# Reshaping a nanobody against ferredoxin, step by step

The target is ferredoxin, and the binder is a nanobody. Both chains are numbered sequentially from their first residue.

Target sequence: MAKVKSEDKEIEVKDGDFIKDACEEIGVIIACADGTCGVCKVEVEEGMENLNEINEAEKEMGCEGNERLGCQCKIKKGEIKINPVF

Starting nanobody: EVQLVESGGGLVRAGGSLRLSCAASLRTSSSIDVIYGWFRQDPGKEREFVAAIEASSGRTSYPDSVKGRFTISKDNARNAVYLQMNNLKPEDTAVYYCAVILRDRRTREYETYWGQGTQVTVSS

The predicted pose of the binder on its target:
Amino acid sequence: MAKVKSEDKEIEVKDGDFIKDACEEIGVIIACADGTCGVCKVEVEEGMENLNEINEAEKEMGCEGNERLGCQCKIKKGEIKINPVF
Amino acid sequence: EVQLVESGGGLVRAGGSLRLSCAASLRTSSSIDVIYGWFRQDPGKEREFVAAIEASSGRTSYPDSVKGRFTISKDNARNAVYLQMNNLKPEDTAVYYCAVILRDRRTREYETYWGQGTQVTVSS
């Protein structure tokens, strides 16, 4: 089991799964059913290497540096720590 | 109850500008985060994110397709949000929707409210 962490929460996620449900529990806004909204942007403080590669949708949404879209990330294994941008 | 009223759409030639407005009937408090957004949609396609701004911080986000051309801004006193659209292109043609996201700071639960939309048409 992998883990998605914030300042005050730690959510278990199956290895290889999308993290969007965990992000929503942490308070990340998942506003679009189609997964293409920039309000789900997060900053990955720790564990970026445990995520899938940044994809074209994330690049088109303007993700830079440690920014990812919470709806687009899969956690391969291990742990990550995130902060919602919004 | 939250009501959103968009205005400012219309027909404009490529290279032109439009300014969209959205007035929200909402109450704010120190326990609620307010995020304003603009989205757009062509018939038969999925809704596309255009811009967002957080009311308290003024932090913004844009996709690359509009970055540098569109600017979201807010007027907290009027609970209003604006979208300044410059250097418009035919591919910007769509129905533009205002959105307001209200999130309880303690519980992190949120709810999204949508306007009815305003048509923007960019002709070559």
């Amino acid at each position: 089991m992998a883990k998605v962490k914030s300042e005050d929460k730690e959510i278990e996620v199956k290895d290889g799964d999308f993290i969007k449900d965990a992000c929503e529990e942490i308070g990340v806004i998942i506003a679009c059913a189609d997964g293409t909204c920039g309000v789900c942007k997060v900053e990955v403080e720790e564990g970026m290497e445990n995520l899938n590669e940044i994809n074209e949708a994330e690049k088109e949404m303007g993700c830079e540096g440690n920014e990812r879209l919470g709806c687009q990330c899969k956690i391969k294994k291990g742990e990550i720590k995130i902060n919602p941008v919004f | 109850e939250v009501q959103l009223v968009e205005s400012g759409g219309g027909l404009v030639r490529a290279g032109g500008s439009l300014r969209l407005s959205c007035a929200a009937s909402l109450r704010t408090s120190s326990s609620i985060d307010v995020i304003y957004g603009w989205f757009r949609q062509d018939p038969g396609k999925e809704r596309e994110f255009v811009a967002a701004i957080e009311a308290s911080s003024g932090r913004t986000s844009y996709p690359d397709s509009v970055k540098g051309r569109f600017t979201i801004s807010k007027d907290n006193a009027r609970n209003a949000v604006y979208l300044q659209m410059n250097n418009l292109k035919p591919e910007d043609t769509a129905v533009y929707y205002c959105a307001v996201i209200l999130r309880d700071r303690r519980t992190r639960e949120y709810e999204t409210y949508w306007g009815q939309g305003t048509q923007v048409t960019v002709s070559s």

Nothing here was tested in a lab: the structures and every effect on binding are model predictions.

## Step 1: R108→L/Y110→I

Both substitutions fall in the binder's CDR3. In the starting design, which is the first current lead, R108 rests against the target's G27. Y110 hydrogen-bonds to the side chain of E24 and the backbone of I30, and also lies against I29. In terms of predicted binding, is the R108→L/Y110→I variant an improvement or a regression over the current lead?

Result: Neither; it is predicted to perform on par, so the starting design stays the lead. L108 touches I26 and G27, while I110 keeps only the contact with I29. The extra greasy contact may offset the lost hydrogen bonds, though the pair can't be separated.

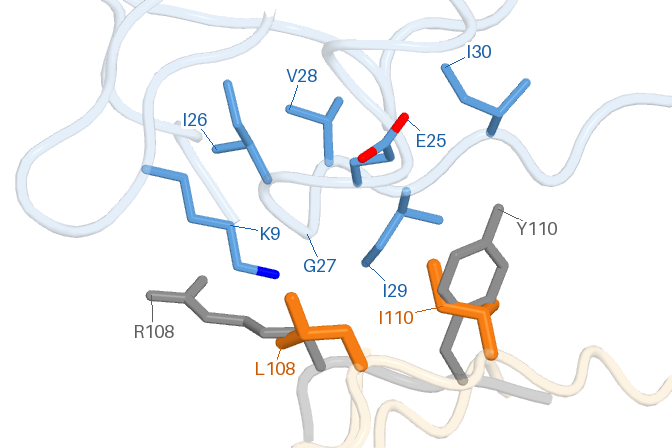
Close-up of R108→L/Y110→I near target residues G27, I29 and I30, with the old side chains gray, the new ones orange and the target's residues blue. Only one of the repeated predictions is pictured each time, with dashes for its possible hydrogen bonds; some don't hold up in repeat predictions, and the text doesn't count them.

## Step 2: A52→W/R108→N

A52, in CDR2, makes a small contact with the target's F86. R108 in CDR3 still sits against G27. I was wondering whether you might tell me if the A52→W/R108→N change is expected to make this a weaker binder of the target.

Result: Not weaker; stronger, by the model's estimate, and the double variant becomes the current lead. W52 now reaches V39 as well as F86, and its side chain hydrogen-bonds to the backbone of C37. N108 makes only light contact around E24 to G27. Elsewhere, the binder's K67 gains a salt bridge with the target's E64. A large aromatic plausibly covers this nonpolar surface better than alanine, but the gain belongs to the pair.

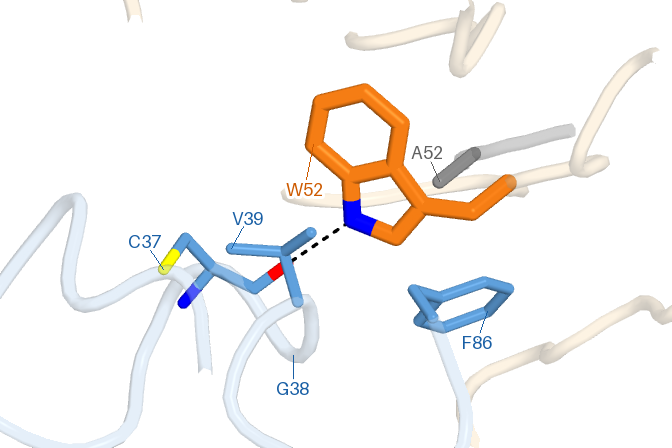
Close-up of A52→W beside target residues C37, V39 and F86.

## Step 3: I101→V

I101, in CDR3, lies against two nonpolar target residues, I29 and V39. Valine is also nonpolar, but one carbon shorter. Can I101→V be regarded as beneficial for predicted engagement of the target?

Result: No, it is detrimental, and the predicted loss is large. The current lead is unchanged. V101 still meets I29 but no longer touches V39. The shorter side chain probably leaves that second contact unfilled, although one lost contact hardly explains so big a drop.

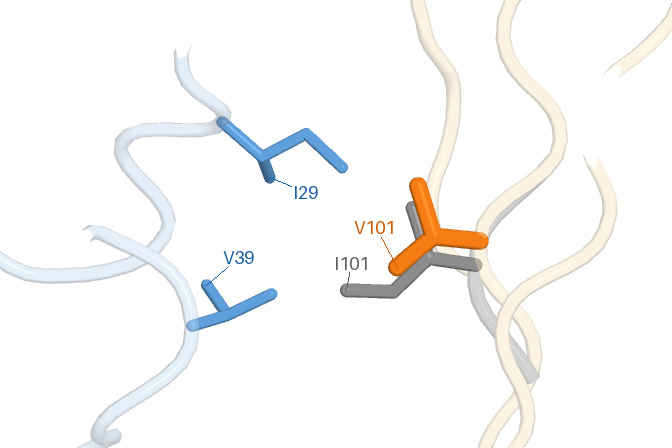
Close-up of I101→V beside target residues I29 and V39.

## Step 4: Y110→F

Y110 returns to the question, this time alone. In the current lead it hydrogen-bonds to E24 and to the backbone of I30, and its ring sits against I29 and I30. Phenylalanine keeps the ring but drops the hydroxyl. In terms of predicted binding, is the Y110→F variant an improvement or a regression over the current lead?

Result: An improvement, according to the model, and F110 is carried forward. The hydrogen bonds are gone, but the ring now touches A31 in addition to I29 and I30. A likely reading is that a purely nonpolar ring suits this greasy patch better than one carrying a polar group.

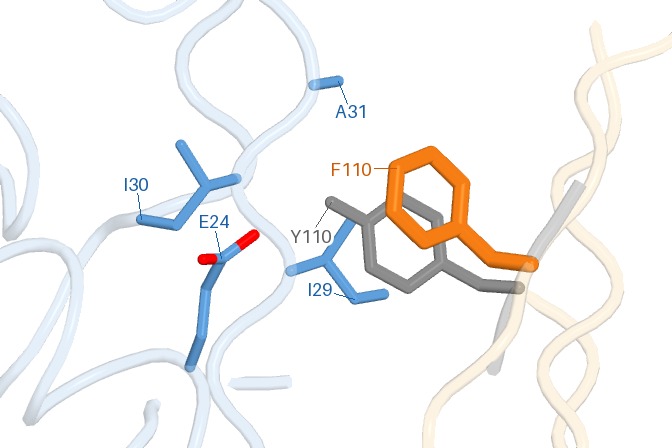
Close-up of Y110→F near target residues E24, I29, I30 and A31.

## Step 5: E54→S/T60→V

Both positions are in CDR2, close to the target's F86. E54 sits against that ring, while T60 only grazes it. The substitutions remove a negative charge at 54 and a hydroxyl at 60. Is this change predicted to make the nanobody a weaker binder of the target?

Result: Not weaker; stronger, in the model's view, and both substitutions join the current lead. S54 and V60 each make only slight contact with F86. In CDR3, N108 now hydrogen-bonds to the backbone of E24 and V28. Taking a charged group away from a nonpolar ring may help, but the two changes came together and neither can claim the gain.

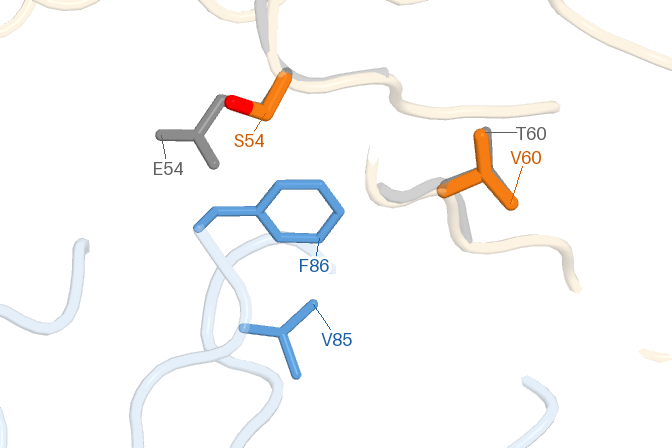
Close-up of E54→S/T60→V near target residues V85 and F86.

## Step 6: R59→H/S61→Q

R59 and S61 are CDR2 neighbors. R59 forms a salt bridge with the target's E43 and lies along V85. S61 hydrogen-bonds to K41 and touches F86. Can R59→H/S61→Q be regarded as beneficial for predicted engagement of the target?

Result: No, it is detrimental, with a large predicted loss, so the current lead stands. H59 touches V85 and F86 but has no salt bridge. Q61 gains contacts with G38 and K41, plus a hydrogen bond to the backbone of G38. Those additions evidently don't compensate; losing the charge pairing with E43 is a plausible cause, though the larger residue at 61 may contribute.

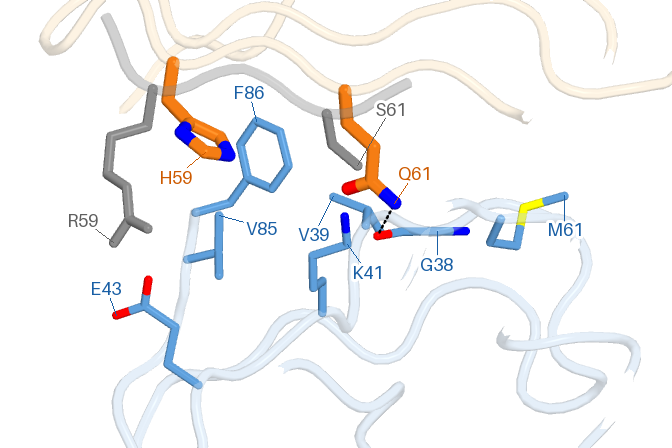
Close-up of R59→H/S61→Q around target residues G38, K41, E43, V85 and F86.

## Step 7: W52→L

This step tests the CDR2 tryptophan by itself. W52 covers V39 and F86 and hydrogen-bonds to the backbone of C37. Leucine is nonpolar too, but smaller and without a ring. In terms of predicted binding, is the W52→L variant an improvement or a regression over the current lead?

Result: A regression, as modelled, and W52 stays in the lead. L52 still touches V39 and F86, and adds G38, but it cannot make the side-chain hydrogen bond to C37. Greasiness alone therefore seems insufficient here; the tryptophan's size, ring and hydrogen bond may all matter.

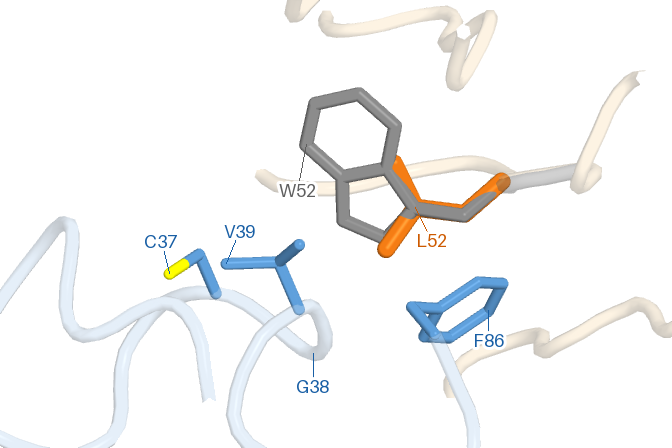
Close-up of W52→L beside target residues C37, G38, V39 and F86.

## Step 8: S61→M/F110→L

One substitution is in CDR2 and the other in CDR3. S61 hydrogen-bonds to K41 and touches F86; F110 lies against I29, I30 and A31. Would the model call S61→M/F110→L a weaker binder of the target?

Result: Yes, a much weaker binder by prediction, and the current lead holds. M61 spreads over G38, K41, M61 and F86 of the target, yet L110 keeps only I29. The binder's R103 also loses its hydrogen bond to the backbone of F86. Replacing the flat ring at 110 likely costs coverage, but the shares of the two changes are unknown.

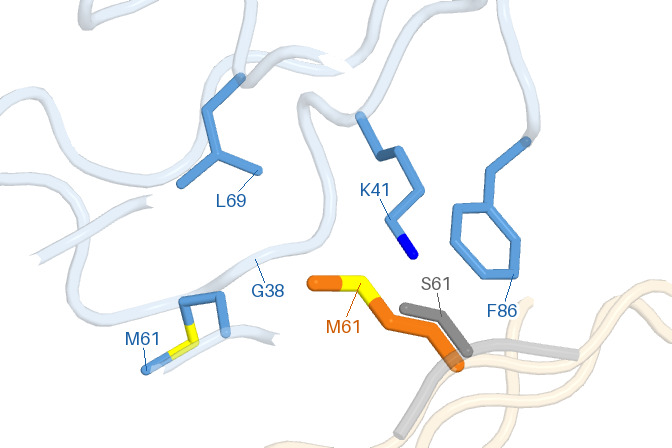
Close-up of S61→M near target residues G38, K41, M61 and F86.

## Step 9: F110→Q/T112→I

F110 contacts I29, I30 and A31. T112, also in CDR3, has no steady contact with the target. Can F110→Q/T112→I be regarded as beneficial for predicted engagement of the target?

Result: No, it is detrimental by the model's reckoning, and the current lead remains. Q110 hydrogen-bonds to the backbone of I30 but gives up the nonpolar contacts, while I112 still doesn't engage the target. A polar side chain is probably a poor match for this greasy patch, even with a hydrogen bond available.

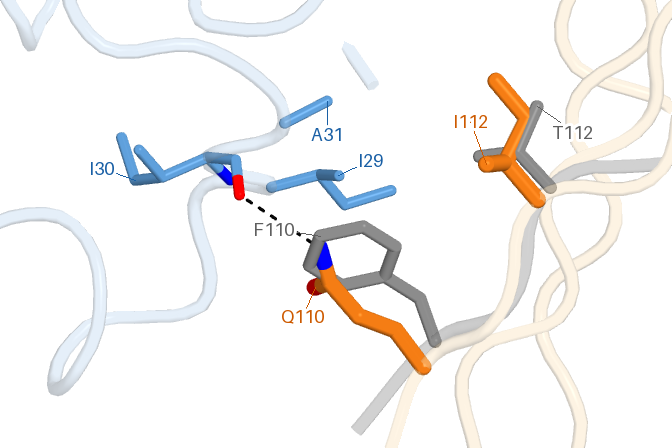
Close-up of F110→Q/T112→I near target residues I29, I30 and A31.

## Step 10: W52→H/N108→Y

W52 holds its place over V39 and F86, with the hydrogen bond to C37's backbone. In CDR3, N108 hydrogen-bonds to the backbone of E24 and V28 and touches G27. In terms of predicted binding, is the W52→H/N108→Y variant an improvement or a regression over the current lead?

Result: A regression, and a large one in the predictions; the lead is unchanged. H52 still reaches V39 and F86 but loses the hydrogen bond to C37. Y108 lies against E25, I26 and G27, without N108's hydrogen bonds. Histidine's smaller ring probably covers less at 52, but the blame can't be divided.

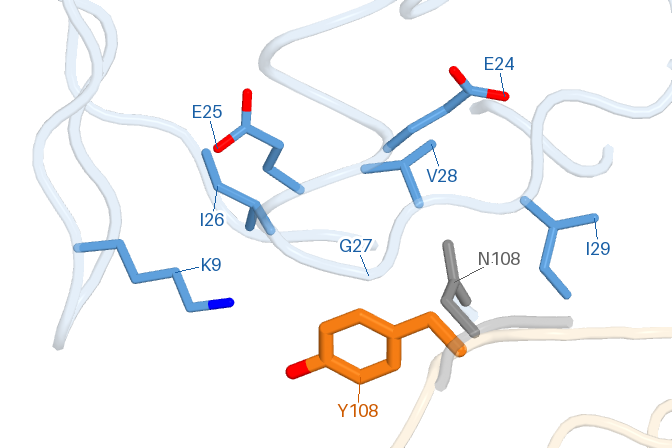
Close-up of N108→Y near target residues E24, E25, I26, G27 and V28.

## Step 11: S54→G/R59→W

Back in CDR2, S54 makes slight contact with F86, while R59 pairs with the negatively charged E43 and rests on V85. Is this pair of substitutions expected to give a weaker binder of the target?

Result: Yes, a far weaker binder, the model predicts, so neither substitution is kept. G54 touches F86 as lightly as serine did. W59 covers V85 and F86 but has no charge to offer E43. Extra aromatic contact seems a poor exchange for the salt bridge, though glycine's added flexibility could also play a part.

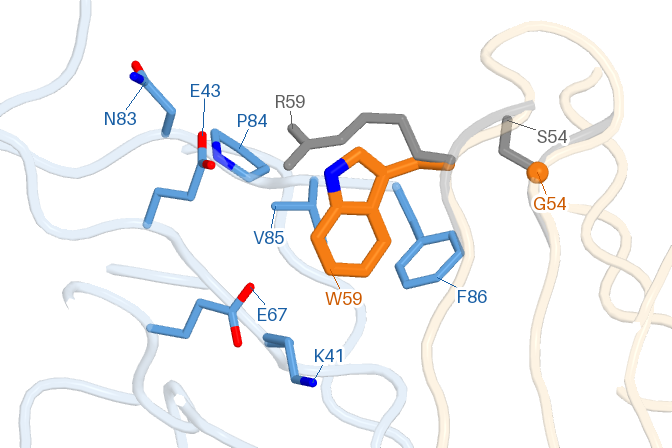
Close-up of S54→G/R59→W around target residues E43, V85 and F86.

## Step 12: V60→I/I101→G

V60, in CDR2, only skims F86. I101, in CDR3, sits against I29 and V39. One substitution adds a carbon, and the other removes the whole side chain. Can V60→I/I101→G be regarded as beneficial for predicted engagement of the target?

Result: No, it is predicted to be detrimental, and the current lead stays. I60 touches F86 no more than valine did, while G101 has no steady contact with the target. Losing the nonpolar side chain at 101 is the likelier problem, but the step doesn't isolate it.

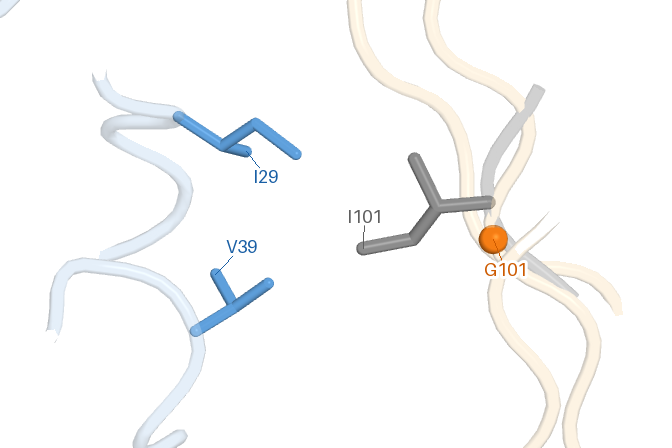
Close-up of I101→G beside target residues I29 and V39.

## Step 13: W52→D/R103→L

W52 makes its familiar contacts with C37, V39 and F86. R103, in CDR3, hydrogen-bonds to the backbone of G27 and F86 and lies against I29. In terms of predicted binding, is the W52→D/R103→L variant an improvement or a regression over the current lead?

Result: A regression, again predicted to be large, with no change of lead. The model can't place this variant reliably, so there are no new contacts to interpret. A small, charged aspartate is a doubtful substitute for tryptophan on a nonpolar surface, and leucine cannot make R103's hydrogen bonds.

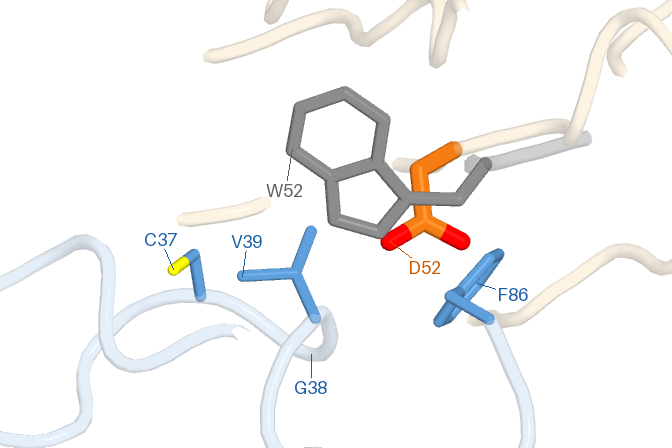
Close-up of W52→D near target residues C37, G38, V39 and F86.

## Step 14: I35→L/R59→F

I35, in CDR1, touches F86. R59 keeps its salt bridge with E43 and its contact with V85. Does the model expect I35→L/R59→F to make this a weaker binder of the target?

Result: Yes, a weaker binder by prediction, and the lead is retained. L35 touches both I29 and F86, and F59 touches V85 and F86, but the salt bridge is gone. Added nonpolar contact again fails to make up the difference, which is consistent with a need for positive charge at 59.

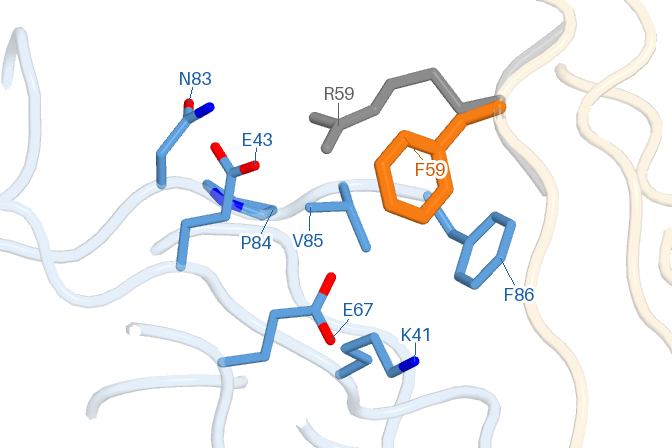
Close-up of R59→F around target residues E43, V85 and F86.

## Step 15: S61→A

S61 is now tested alone. Its hydroxyl hydrogen-bonds to K41, and the residue also touches F86. Alanine is similarly small but has no hydroxyl. Can S61→A be regarded as beneficial for predicted engagement of the target?

Result: No, it is inconsequential in the model's ranking, and the lead keeps its serine. A61 still touches F86 and loses the hydrogen bond to K41. That bond therefore seems to contribute little.

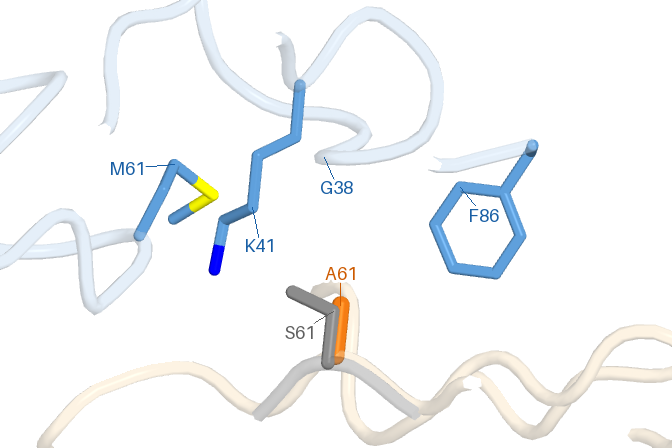
Close-up of S61→A near target residues K41 and F86.

## Step 16: R103→I/F110→V

Both positions are in CDR3. R103 hydrogen-bonds to the backbone of G27 and F86 and touches I29; F110 covers I29, I30 and A31. In terms of predicted binding, is the R103→I/F110→V variant an improvement or a regression over the current lead?

Result: A regression, and a large one as computed, so the lead stands. I103 and V110 each touch only I29. Nearby R105 picks up a hydrogen bond to G27's backbone, but N108 loses its bond to V28's. Two smaller nonpolar side chains probably replace neither the arginine's polar reach nor the phenylalanine's coverage.

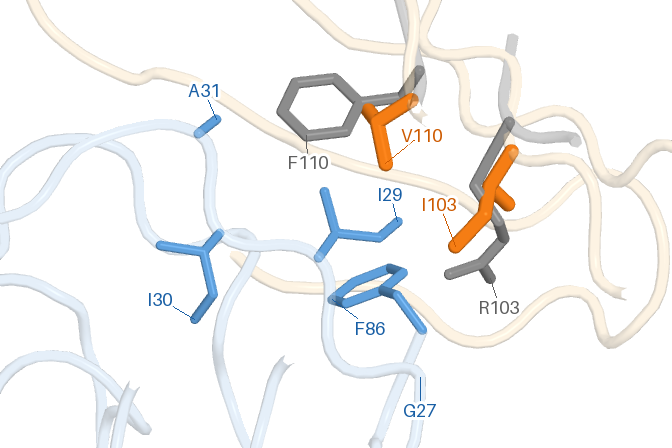
Close-up of R103→I/F110→V near target residues G27, I29, I30, A31 and F86.

## Step 17: R103→E/F110→I

The same two positions change again, and this time the charge at 103 is reversed. R103 supplies hydrogen bonds to the backbone of G27 and F86, and F110 supplies the ring over I29, I30 and A31. Is the result predicted to be a weaker binder of the target?

Result: Yes, a weaker binder in the model's judgment, and the current lead is kept. E103 touches I29 without the hydrogen bonds, and I110 reaches I29 and A31 but not I30. Losing arginine's hydrogen bonds and phenylalanine's ring would both fit the decline.

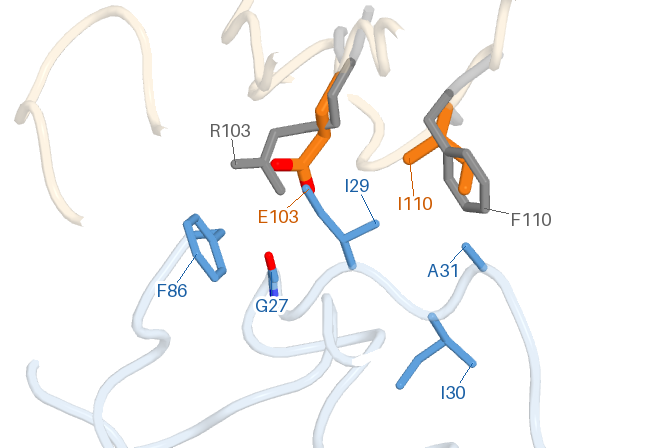
Close-up of R103→E/F110→I near target residues G27, I29, I30, A31 and F86.

## Step 18: I35→W/S61→E

I35 touches F86 from CDR1, and S61 hydrogen-bonds to K41 and meets F86 from CDR2. The substitutions bring in a much bulkier side chain and a negative charge. Can I35→W/S61→E be regarded as beneficial for predicted engagement of the target?

Result: No, it is detrimental, with a large predicted loss, and the lead is unchanged. The modelled placement is too uncertain to read any contacts. Glutamate might be expected to pair with positively charged K41, but no such benefit appears; bulk at 35 may be the obstacle, though this step can't show it.

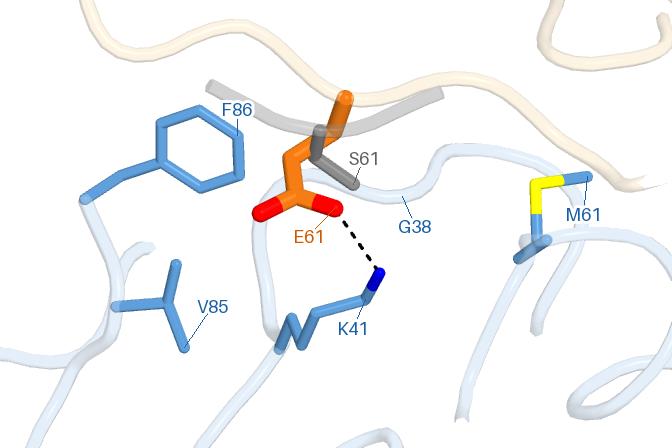
Close-up of S61→E near target residues G38, K41, V85 and F86.

## The final design

The overall best is the lead set at step 5. It differs from the starting nanobody by A52→W, E54→S, T60→V, R108→N and Y110→F, and is predicted to bind far better than the start.

Final nanobody: EVQLVESGGGLVRAGGSLRLSCAASLRTSSSIDVIYGWFRQDPGKEREFVAWISASSGRVSYPDSVKGRFTISKDNARNAVYLQMNNLKPEDTAVYYCAVILRDRRTNEFETYWGQGTQVTVSS

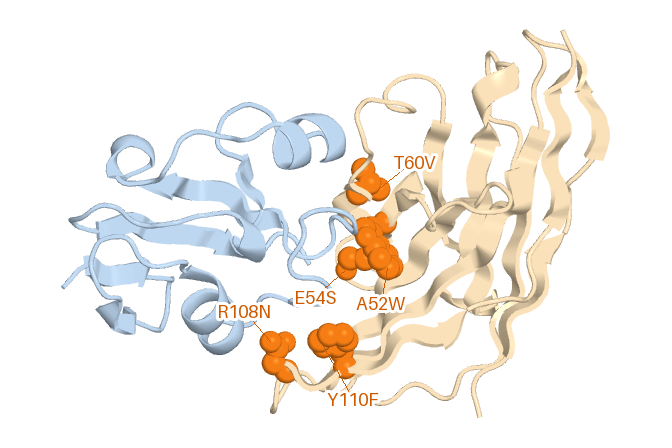
The whole final complex, with the target pale blue, the binder pale orange and the side chains that differ from the start shown as orange spheres.

## What this target wants from a binder

The predictions favor a nonpolar core flanked by well-placed polar contacts. At 110, facing I29, I30 and A31, phenylalanine is the best choice seen. It beats tyrosine in a direct test, and leucine, glutamine, valine and isoleucine all appear in weaker variants, though always with a second change. At 101, isoleucine is favored: even trimming it to valine is costly.

Position 52 favors tryptophan, which covers V39 and F86 and hydrogen-bonds to C37's backbone. Leucine alone is worse, and the variants with histidine or aspartate fall further, each with a partner change.

Position 59 appears to want arginine, to pair with E43. Histidine, tryptophan and phenylalanine all gain contact with F86 there, yet every variant carrying them loses ground. Arginine also looks valuable at 103 for its hydrogen bonds to the backbone of G27 and F86, although it was never tested alone.

Position 61 tolerates serine or alanine equally. Larger side chains appear only in losing pairs, so keeping it small is the cautious choice. Isoleucine at 35 and asparagine at 108 are also sensible to keep, on less certain evidence, as are serine at 54 and valine at 60, which were gained together.

What the predictions advise against is giving up R59's charge for more greasy contact, shrinking the nonpolar side chains at 52, 101 and 110, or placing a polar one at 110. A tally of contacts can mislead: several variants gain them and still rank lower.